The target was a BON domain-containing protein from Cupriavidus.

Target sequence: METVKRLLSDSAITIKVRVELIAAKGLDSTGIKVSTNNGVVHLGGKVKNDNDHLAALKAAVSVTGVDTVDDEMQVGG

Starting nanobody, numbered sequentially along the chain: QVQLQESGGGLVQAGGSLRLSCKASGIIKSIRTMTWYRQAPGKERELVALITADGRTVTVDSVKGRFTISRDNVQNTVYLEMNNLKPEDTAVYYCNAYDSLYSLQYWGQGTQVTVSS

Predicted starting complex, target first:
């Protein structure tokens, strides 16, 4: 199976994910850590509740070039 | 090592339904996120849906309300339930598993979904 060629660098993906997190309505993204390695977006840090958790996941998956999301976020605060 | 077996693809008329399955086997204890992708001929692979280790699900806007991802932890199988299928959904669908302990992605072989008008 041919590997899908990624059009964006990991750095560009990280930036776009952070933009989407900031733009997400009602999401407090200040505690969320984002990095990208080989198309895997790592989400870490804390979210305040389950709704913010879901909103953060949705923001990350919306970015072109994301292979998958490694969700290490913790709910609660 | 993780092996992923996709199944459930096929030919269906527009408006129809299919359920894709992705069975994970091998050393799967550290598998966290599982994801469905699709790739149509001549197009980039796109993420369709994912499910986290703790069962949270997200689908992309293009399939919102039509596709549902779920996980059966007893069978170690992830499903993609596809309803109200459109010709635009025609693609090879791939399952992806992310192993957080080894920072590795595993891909299935893909299953063809063809939606006729």
């Amino acid at each position: 199976m041919e590997t899908v060629k990624r059009l964006l660098s990991d750095s560009a993906i990280t930036i776009k994910v952070r933009v989407e997190l900031i733009a997400a309505k009602g999401l407090d993204s200040t505690g969320i850590k984002v990095s990208t390695n080989n198309g895997v977006v790592h989400l870490g840090g804390k979210v305040k509740n389950d709704n913010d958790h879901l909103a953060a996941l949705k923001a990350a998956v919306s970015v072109t070039g994301v292979d998958t999301v490694d969700d290490e976020m913790q709910v609660g605060g | 090592q993780v092996q992923l077996q996709e199944s459930g693809g096929g030919l269906v008329q527009a408006g129809g339904s299919l359920r894709l399955s992705c069975k994970a086997s091998g050393i799967i204890k550290s598998i966290r996120t599982m994801t469905w992708y699709r790739q149509a001929p001549g197009k980039e692979r796109e993420l369709v849906a994912l499910i986290t280790a703790d069962g949270r699900t997200v689908t992309v806007d293009s399939v919102k309300g039509r596709f549902t991802i779920s996980r059966d932890n007893v069978q170690n199988t992830v499903y993609l339930e596809m309803n109200n299928l459109k010709p635009e959904d025609t693609a090879v669908y791939y399952c992806n598993a992310y192993d957080s302990l080894y920072s590795l992605q595993y891909w299935g072989q893909g299953t063809q979904v063809t939606v006729s008008s």

All structures and effects on binding were computational predictions, not measurements.

## Variant 1

R56F and V58S altered the binder's CDR2. R56 had formed a salt bridge with target D50, hydrogen-bonded to H53 and packed against H53 and L57, while V58 had rested on target L57, K58 and V61. Predicted affinity decreased sharply, and the starting design remained the parent sequence. No reliable complex emerged. Lost polar bonds at position 56 or lost hydrophobic contact at position 58 could have been responsible.

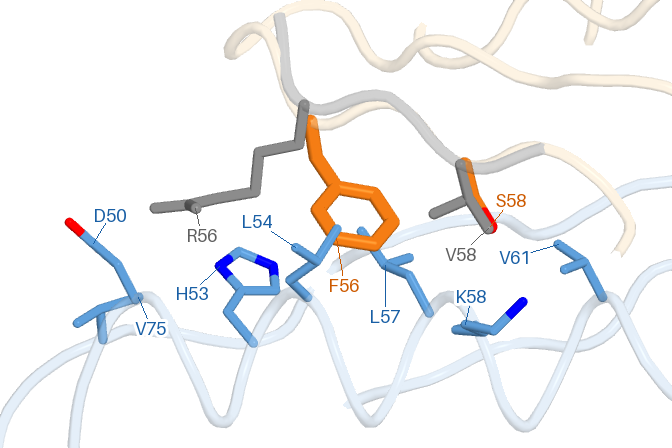
R56F and V58S overlaid on the parent pose, with old side chains gray, new ones orange and target residues, including D50, H53, L57 and V61, blue. These views use one predicted model apiece and draw its polar contacts as dashes; some don't hold up in repeat predictions, and the text doesn't count them.

## Variant 2

T33L, T52V and R56Y were combined. In the binder, T33 had hydrogen-bonded to the backbone of target V69, T52 had touched target L57 and D71, and R56 had paired with target D50. The variant ranked far lower and could not be placed with confidence. Leucine cannot supply the hydroxyl bond of T33, a plausible cause, although no replacement was isolated.

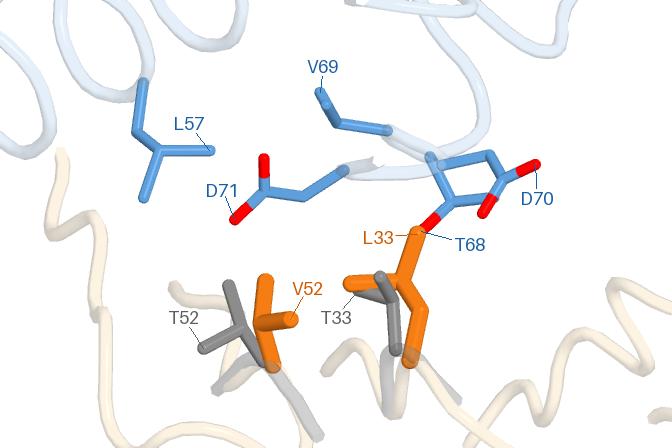
T33L and T52V overlaid on the parent pose, near target L57, V69 and D71.

## Variant 3

T33S shortened the CDR1 residue bonded to target V69, and D54E lengthened a CDR2 acid lying near the like-charged target D71. The pair was predicted to be neutral and was not retained. Binder S33 kept the backbone bond and added one to target T68 but stopped packing on V69, while E54 only grazed target D71. Small gains and losses may have cancelled.

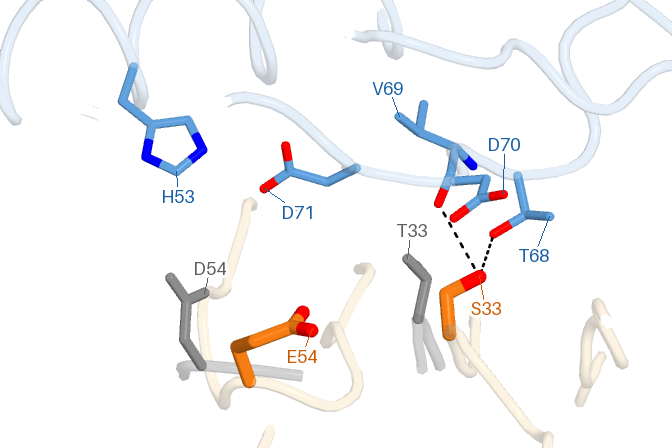
T33S and D54E with target H53, T68, V69 and D71.

## Variant 4

A53K and T57A in CDR2 accompanied Y102D in CDR3. Binder T57 had brushed target L54, and the other two had made no stable contact. The combination was predicted to be beneficial and became the parent sequence. The new residues remained just as peripheral, although binder R32 gained packing against target D70. These contacts did not readily explain the improvement.

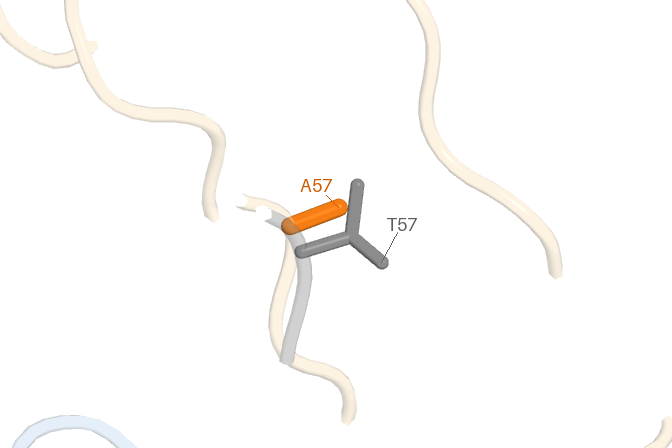
T57A, with no target residue near enough to be drawn.

## Variant 5

T33S, at the contact with target V69, was paired with A57T, a reversion at the edge of target L54. This variant ranked lower than the parent sequence. Binder S33 again bonded to target T68 and the V69 backbone, and T57 scarcely reached target L54. Since T33S had been tolerated in variant 3, alanine may have been preferable at position 57, or D54E may earlier have masked a cost of serine.

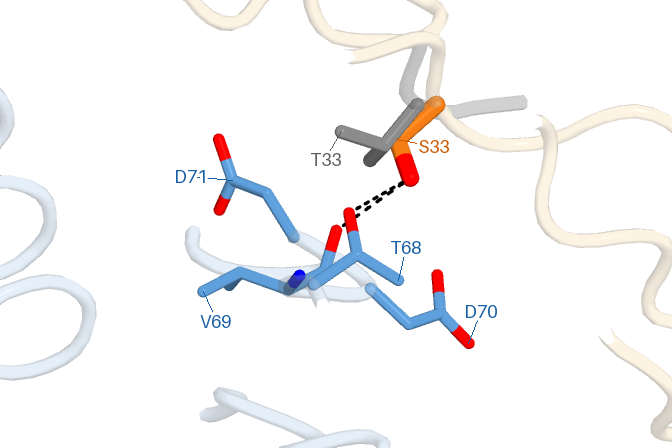
T33S with target T68, V69, D70 and D71.

## Variant 6

L50M and Y98I changed two packing residues of the binder. L50 in CDR2 had contacted target V61 and V69, and Y98 in CDR3 had covered target V40, H42 and D70. Together they were predicted to be strongly deleterious. The binding mode was left uncertain. Isoleucine probably could not span the strand surface as an aromatic ring did, though the more flexible methionine may also have contributed.

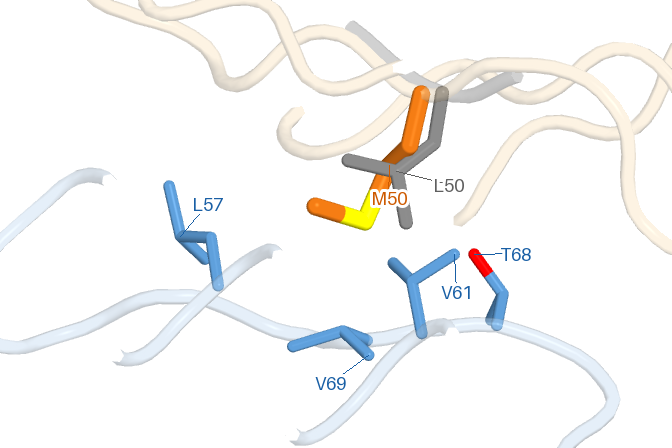
L50M with target L57, V61, T68 and V69.

## Variant 7

T35I replaced a CDR1 hydroxyl bonded to target T68, and R56G removed the side chain that met target D50, H53 and L57. Predicted affinity was essentially unchanged, so the parent sequence was kept. Binder G56 barely reached the target, but I35 and Y98 packed on target T68, and binder N96 hydrogen-bonded to it. Binder L50 also gained contact with target L57. Either these contacts compensated, or the arginine had contributed little overall.

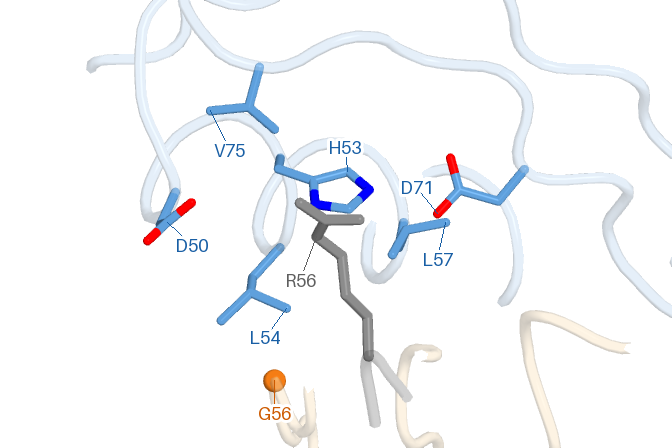
R56G with target D50, H53, L54 and L57.

## Variant 8

This variant carried V58F, T59I and Y98V. Binder V58 had packed on target L57 and K58, T59 had grazed target K58, and Y98 had lain across target V40, H42 and D70. The replacements were predicted to diminish binding greatly, and no dependable pose was found. As in variant 6, a small branched residue may have been a poor substitute for Y98, but the CDR2 changes could also have been responsible.

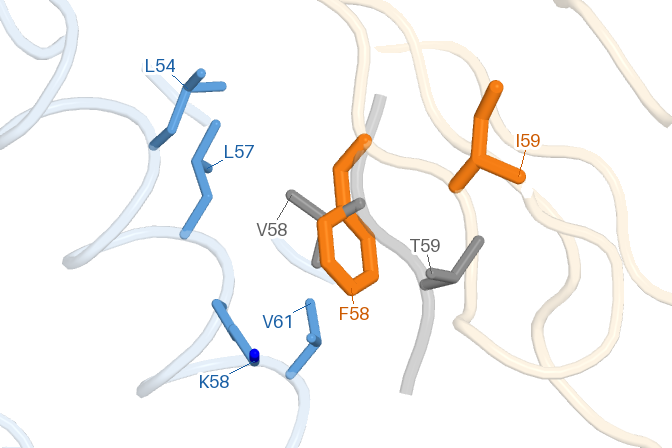
V58F and T59I with target L54, L57, K58 and V61.

## Variant 9

V58F and T59I, beside target K58, were next combined with T52N, where threonine had packed on target L57 and D71. A large decrease in predicted affinity followed. Binder N52 bonded to the target D71 backbone, F58 packed on target L57, K58 and V61, and I59 made no lasting contact. Meanwhile, binder L50 and R56 lost their packing on target V61 and L57, respectively. The bulky phenylalanine may have displaced its neighbors from the helix.

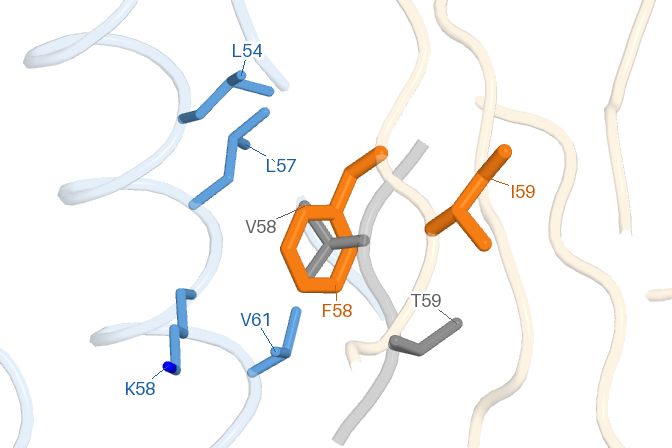
V58F and T59I beside target L54, L57, K58 and V61.

## Variant 10

T35H and R56L replaced the binder's hydrogen-bond partner for target T68 and its salt-bridge partner for target D50. The pair was predicted to be very harmful, with no trustworthy model of the complex. Both original side chains had been dispensable in variant 7, so the fault probably lay with what was introduced, perhaps a histidine ring too large for the space beside target T68.

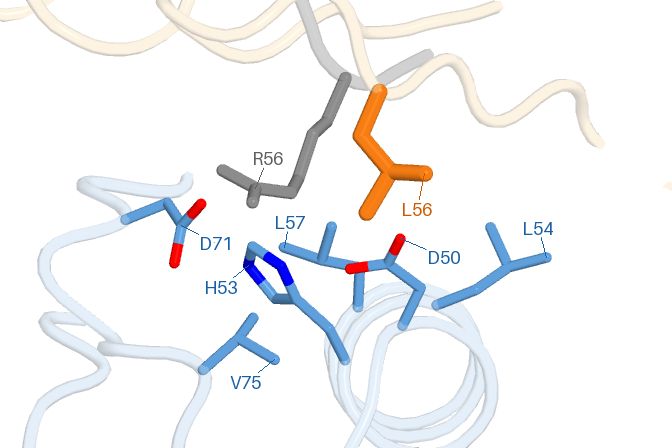
R56L with target D50, H53, L54 and L57.

## Variant 11

R32S, T33I and Y98K all faced the target's strands. Binder R32 had formed salt bridges with target D70 and E72, T33 had bonded to target V69, and Y98 had packed on target V40, H42 and D70. The variant ranked far lower, and its contacts could not be assigned reliably. Removing a charge, a hydroxyl and a ring together probably left too little to hold this surface.

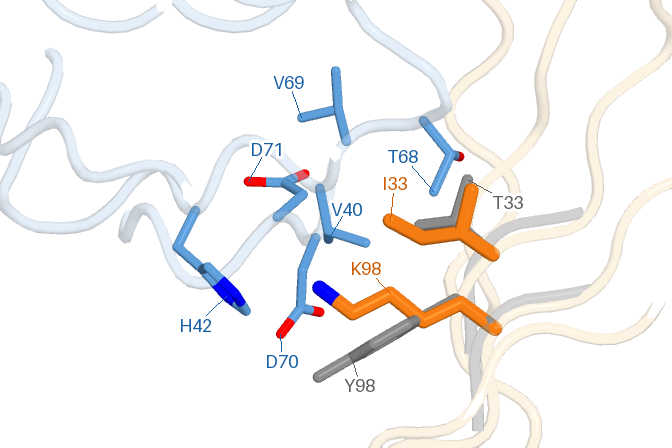
Y98K and T33I overlaid on the parent pose, near target V40, H42, V69 and D70.

## Variant 12

S30G changed a CDR1 residue with no persistent target contact, and R56Y changed the arginine engaging target D50, H53 and L57. Predicted affinity increased, and this variant became the parent sequence. Binder Y56 hydrogen-bonded to target D50 and H53 and packed on both, as well as on L54 and L57. A ring bearing a hydroxyl appeared to suit this partly polar, partly hydrophobic helix, although some contacts elsewhere were lost, including that of binder V58 with target K58. S30G may also have contributed. The result suggested that T33L or T52V had caused the decrease in variant 2.

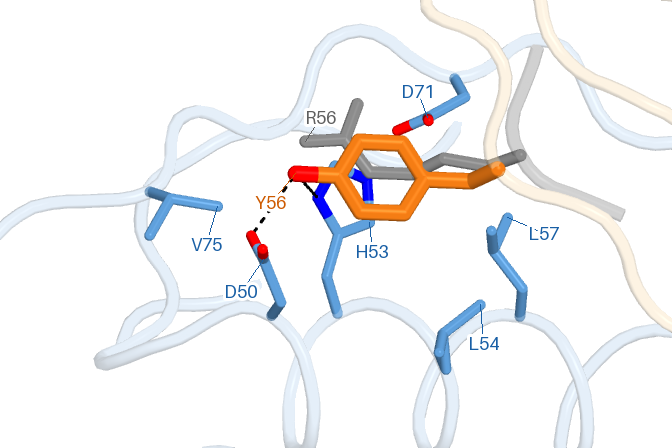
R56Y with target D50, H53, L54 and L57.

## Variant 13

R32K, Y56A and A57F were introduced together. Binder R32 had engaged target D70, E72 and the D71 backbone, Y56 had covered the target helix, and A57 had skimmed target L54. The set was predicted to be strongly deleterious. Binder K32 preserved the salt bridges but lost the backbone bond, while A56 and F57 made only glancing contacts. The loss of the tyrosine ring and of arginine's wider hydrogen-bonding reach may both have mattered.

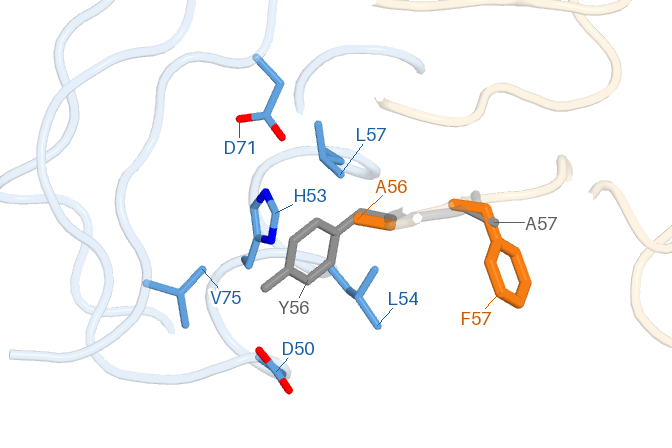
Y56A and A57F with target D50, H53, L54 and L57.

## Variant 14

R32E was combined with L50I and N96H. Binder R32 had paired with target D70 and E72, L50 had rested on target V61 and V69, and N96 had lightly touched target T68. Predicted affinity fell steeply, and the nanobody had no well-defined placement. Repulsion between the new glutamate and the target's acidic D70, D71 and E72 was a likely contributor, though it was not tested alone.

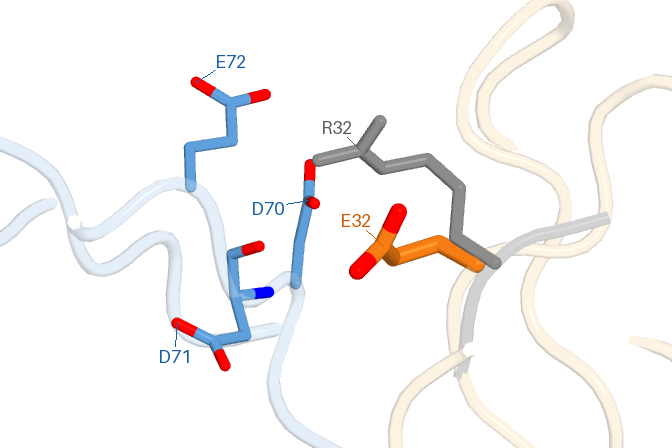
R32E with target D70, D71 and E72.

## Variant 15

R32S, T33S and T52V altered the binder's contacts with the target's acidic stretch, V69 backbone and L57–D71 surface, respectively. The variant ranked far below the parent sequence and yielded no credible pose. Because serine at position 33 had preserved the backbone bond in earlier variants, loss of the R32 salt bridges or of the T52 hydroxyl seemed the likelier cause.

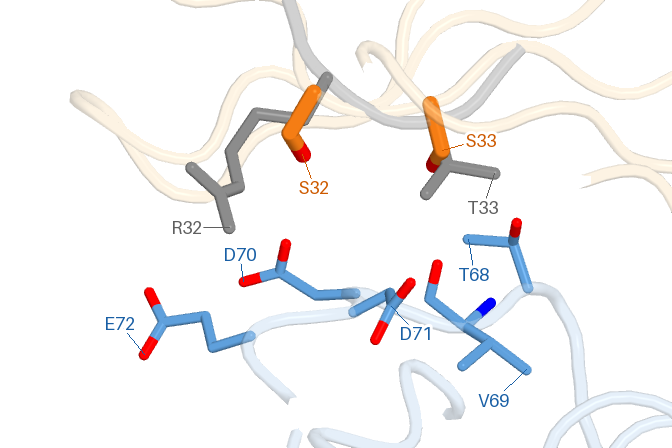
R32S and T33S overlaid on the parent pose, near target V69, D70, D71 and E72.

## Variant 16

L50I reshaped the binder side chain on target V61 and V69, and Y56G removed the ring on target D50, H53, L54 and L57. These replacements were predicted to diminish binding substantially. Binder I50 kept leucine's partners, whereas G56 hardly touched the helix, and binder R32 lost its packing on target D70. The missing tyrosine was the simplest explanation. Glycine had been tolerated in variant 7, but there it replaced arginine and was accompanied by T35I.

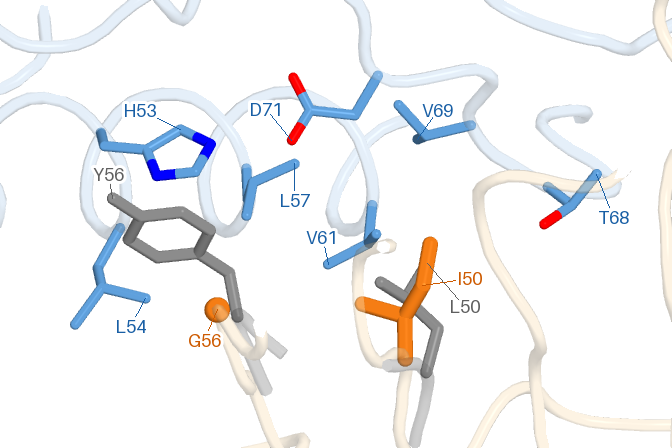
Y56G and L50I with target H53, L54, L57, V61 and V69.

## Variant 17

K29E, Y56R and Y98W spanned the three CDRs. Binder K29 had lacked a stable target contact, Y56 had lain on the helix, and Y98 had covered target V40, H42 and D70. The combination was predicted to be very harmful. Binder R56 regained its salt bridge to target D50 but did not pack on D50 or L54, and W98 kept tyrosine's contacts while adding target T68. Binder D54 also approached the like-charged target D71. Reduced helix coverage and this repulsion may have contributed, although costs from E29 or W98 could not be excluded.

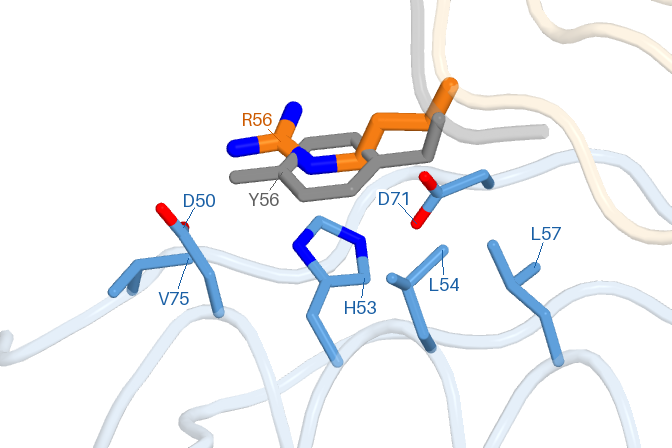
Y56R with target D50, H53, L54 and L57.

## Variant 18

T33N and T35S replaced the CDR1 threonines bonded to the target V69 backbone and to target T68. Predicted affinity decreased greatly. Binder N33 hydrogen-bonded to both of those target residues, but S35 barely reached T68, and binder R32 and L50 lost packing on target D70 and V61, respectively. Polarity alone was apparently insufficient, and side-chain shape may have determined how closely the nanobody settled against the strand.

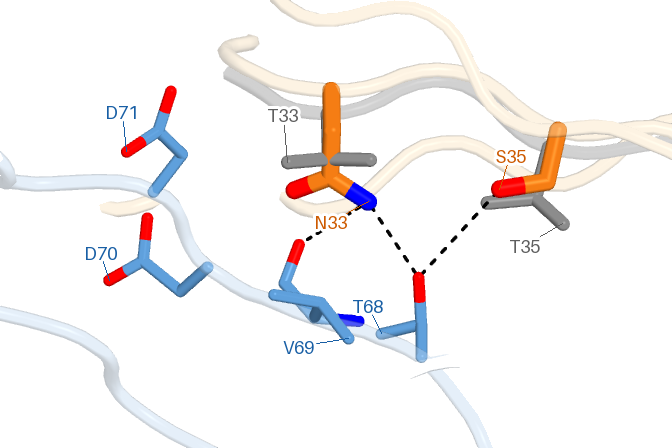
T33N and T35S with target T68, V69, D70 and D71.

## Final design and target preferences

Variant 12 was the best design. It carried S30G, A53K, R56Y, T57A and Y102D and ranked far higher than the starting nanobody, with an interface predicted at moderate confidence.

Final sequence: QVQLQESGGGLVQAGGSLRLSCKASGIIKGIRTMTWYRQAPGKERELVALITKDGYAVTVDSVKGRFTISRDNVQNTVYLEMNNLKPEDTAVYYCNAYDSLDSLQYWGQGTQVTVSS

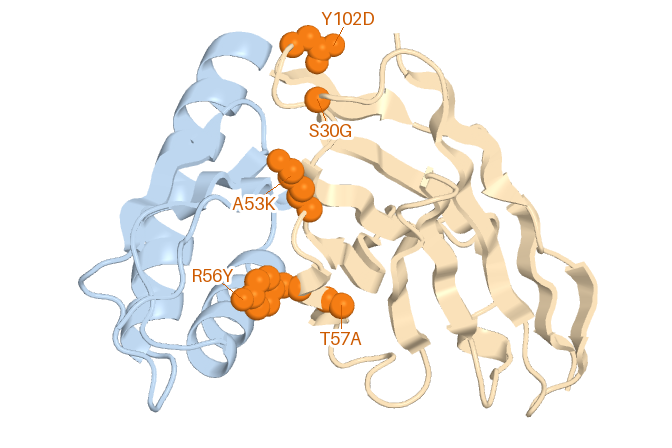
The final complex, with the target pale blue, the binder pale orange and side chains differing from the start shown as orange spheres.

Because replacements were always made in groups, preferences at single positions remained inferences. Along the target's strands and adjoining loops, the predictions favored arginine at binder position 32, pairing with target D70 and E72 while bonding to the D71 backbone. They also favored threonine at position 33 for the target V69 backbone and tyrosine at position 98 over target V40, H42 and D70. Position 35, facing target T68, accepted threonine or, in one combination, the similarly branched isoleucine. Binder Y37, R45 and Q105 held target D67 but were never varied.

On the helical side, the predictions favored tyrosine at binder position 56, combining hydrogen bonds to target D50 and H53 with packing on L54 and L57. Binder L47, L50, T52 and V58 covered target L57 and V61 with modestly sized, mostly hydrophobic side chains, and binder D61 paired with target K58.

The predictions disfavored combinations that removed or reversed the charge at binder position 32, enlarged position 33, placed a ring at position 35 or 58, trimmed Y56, or replaced L50, T52 or Y98.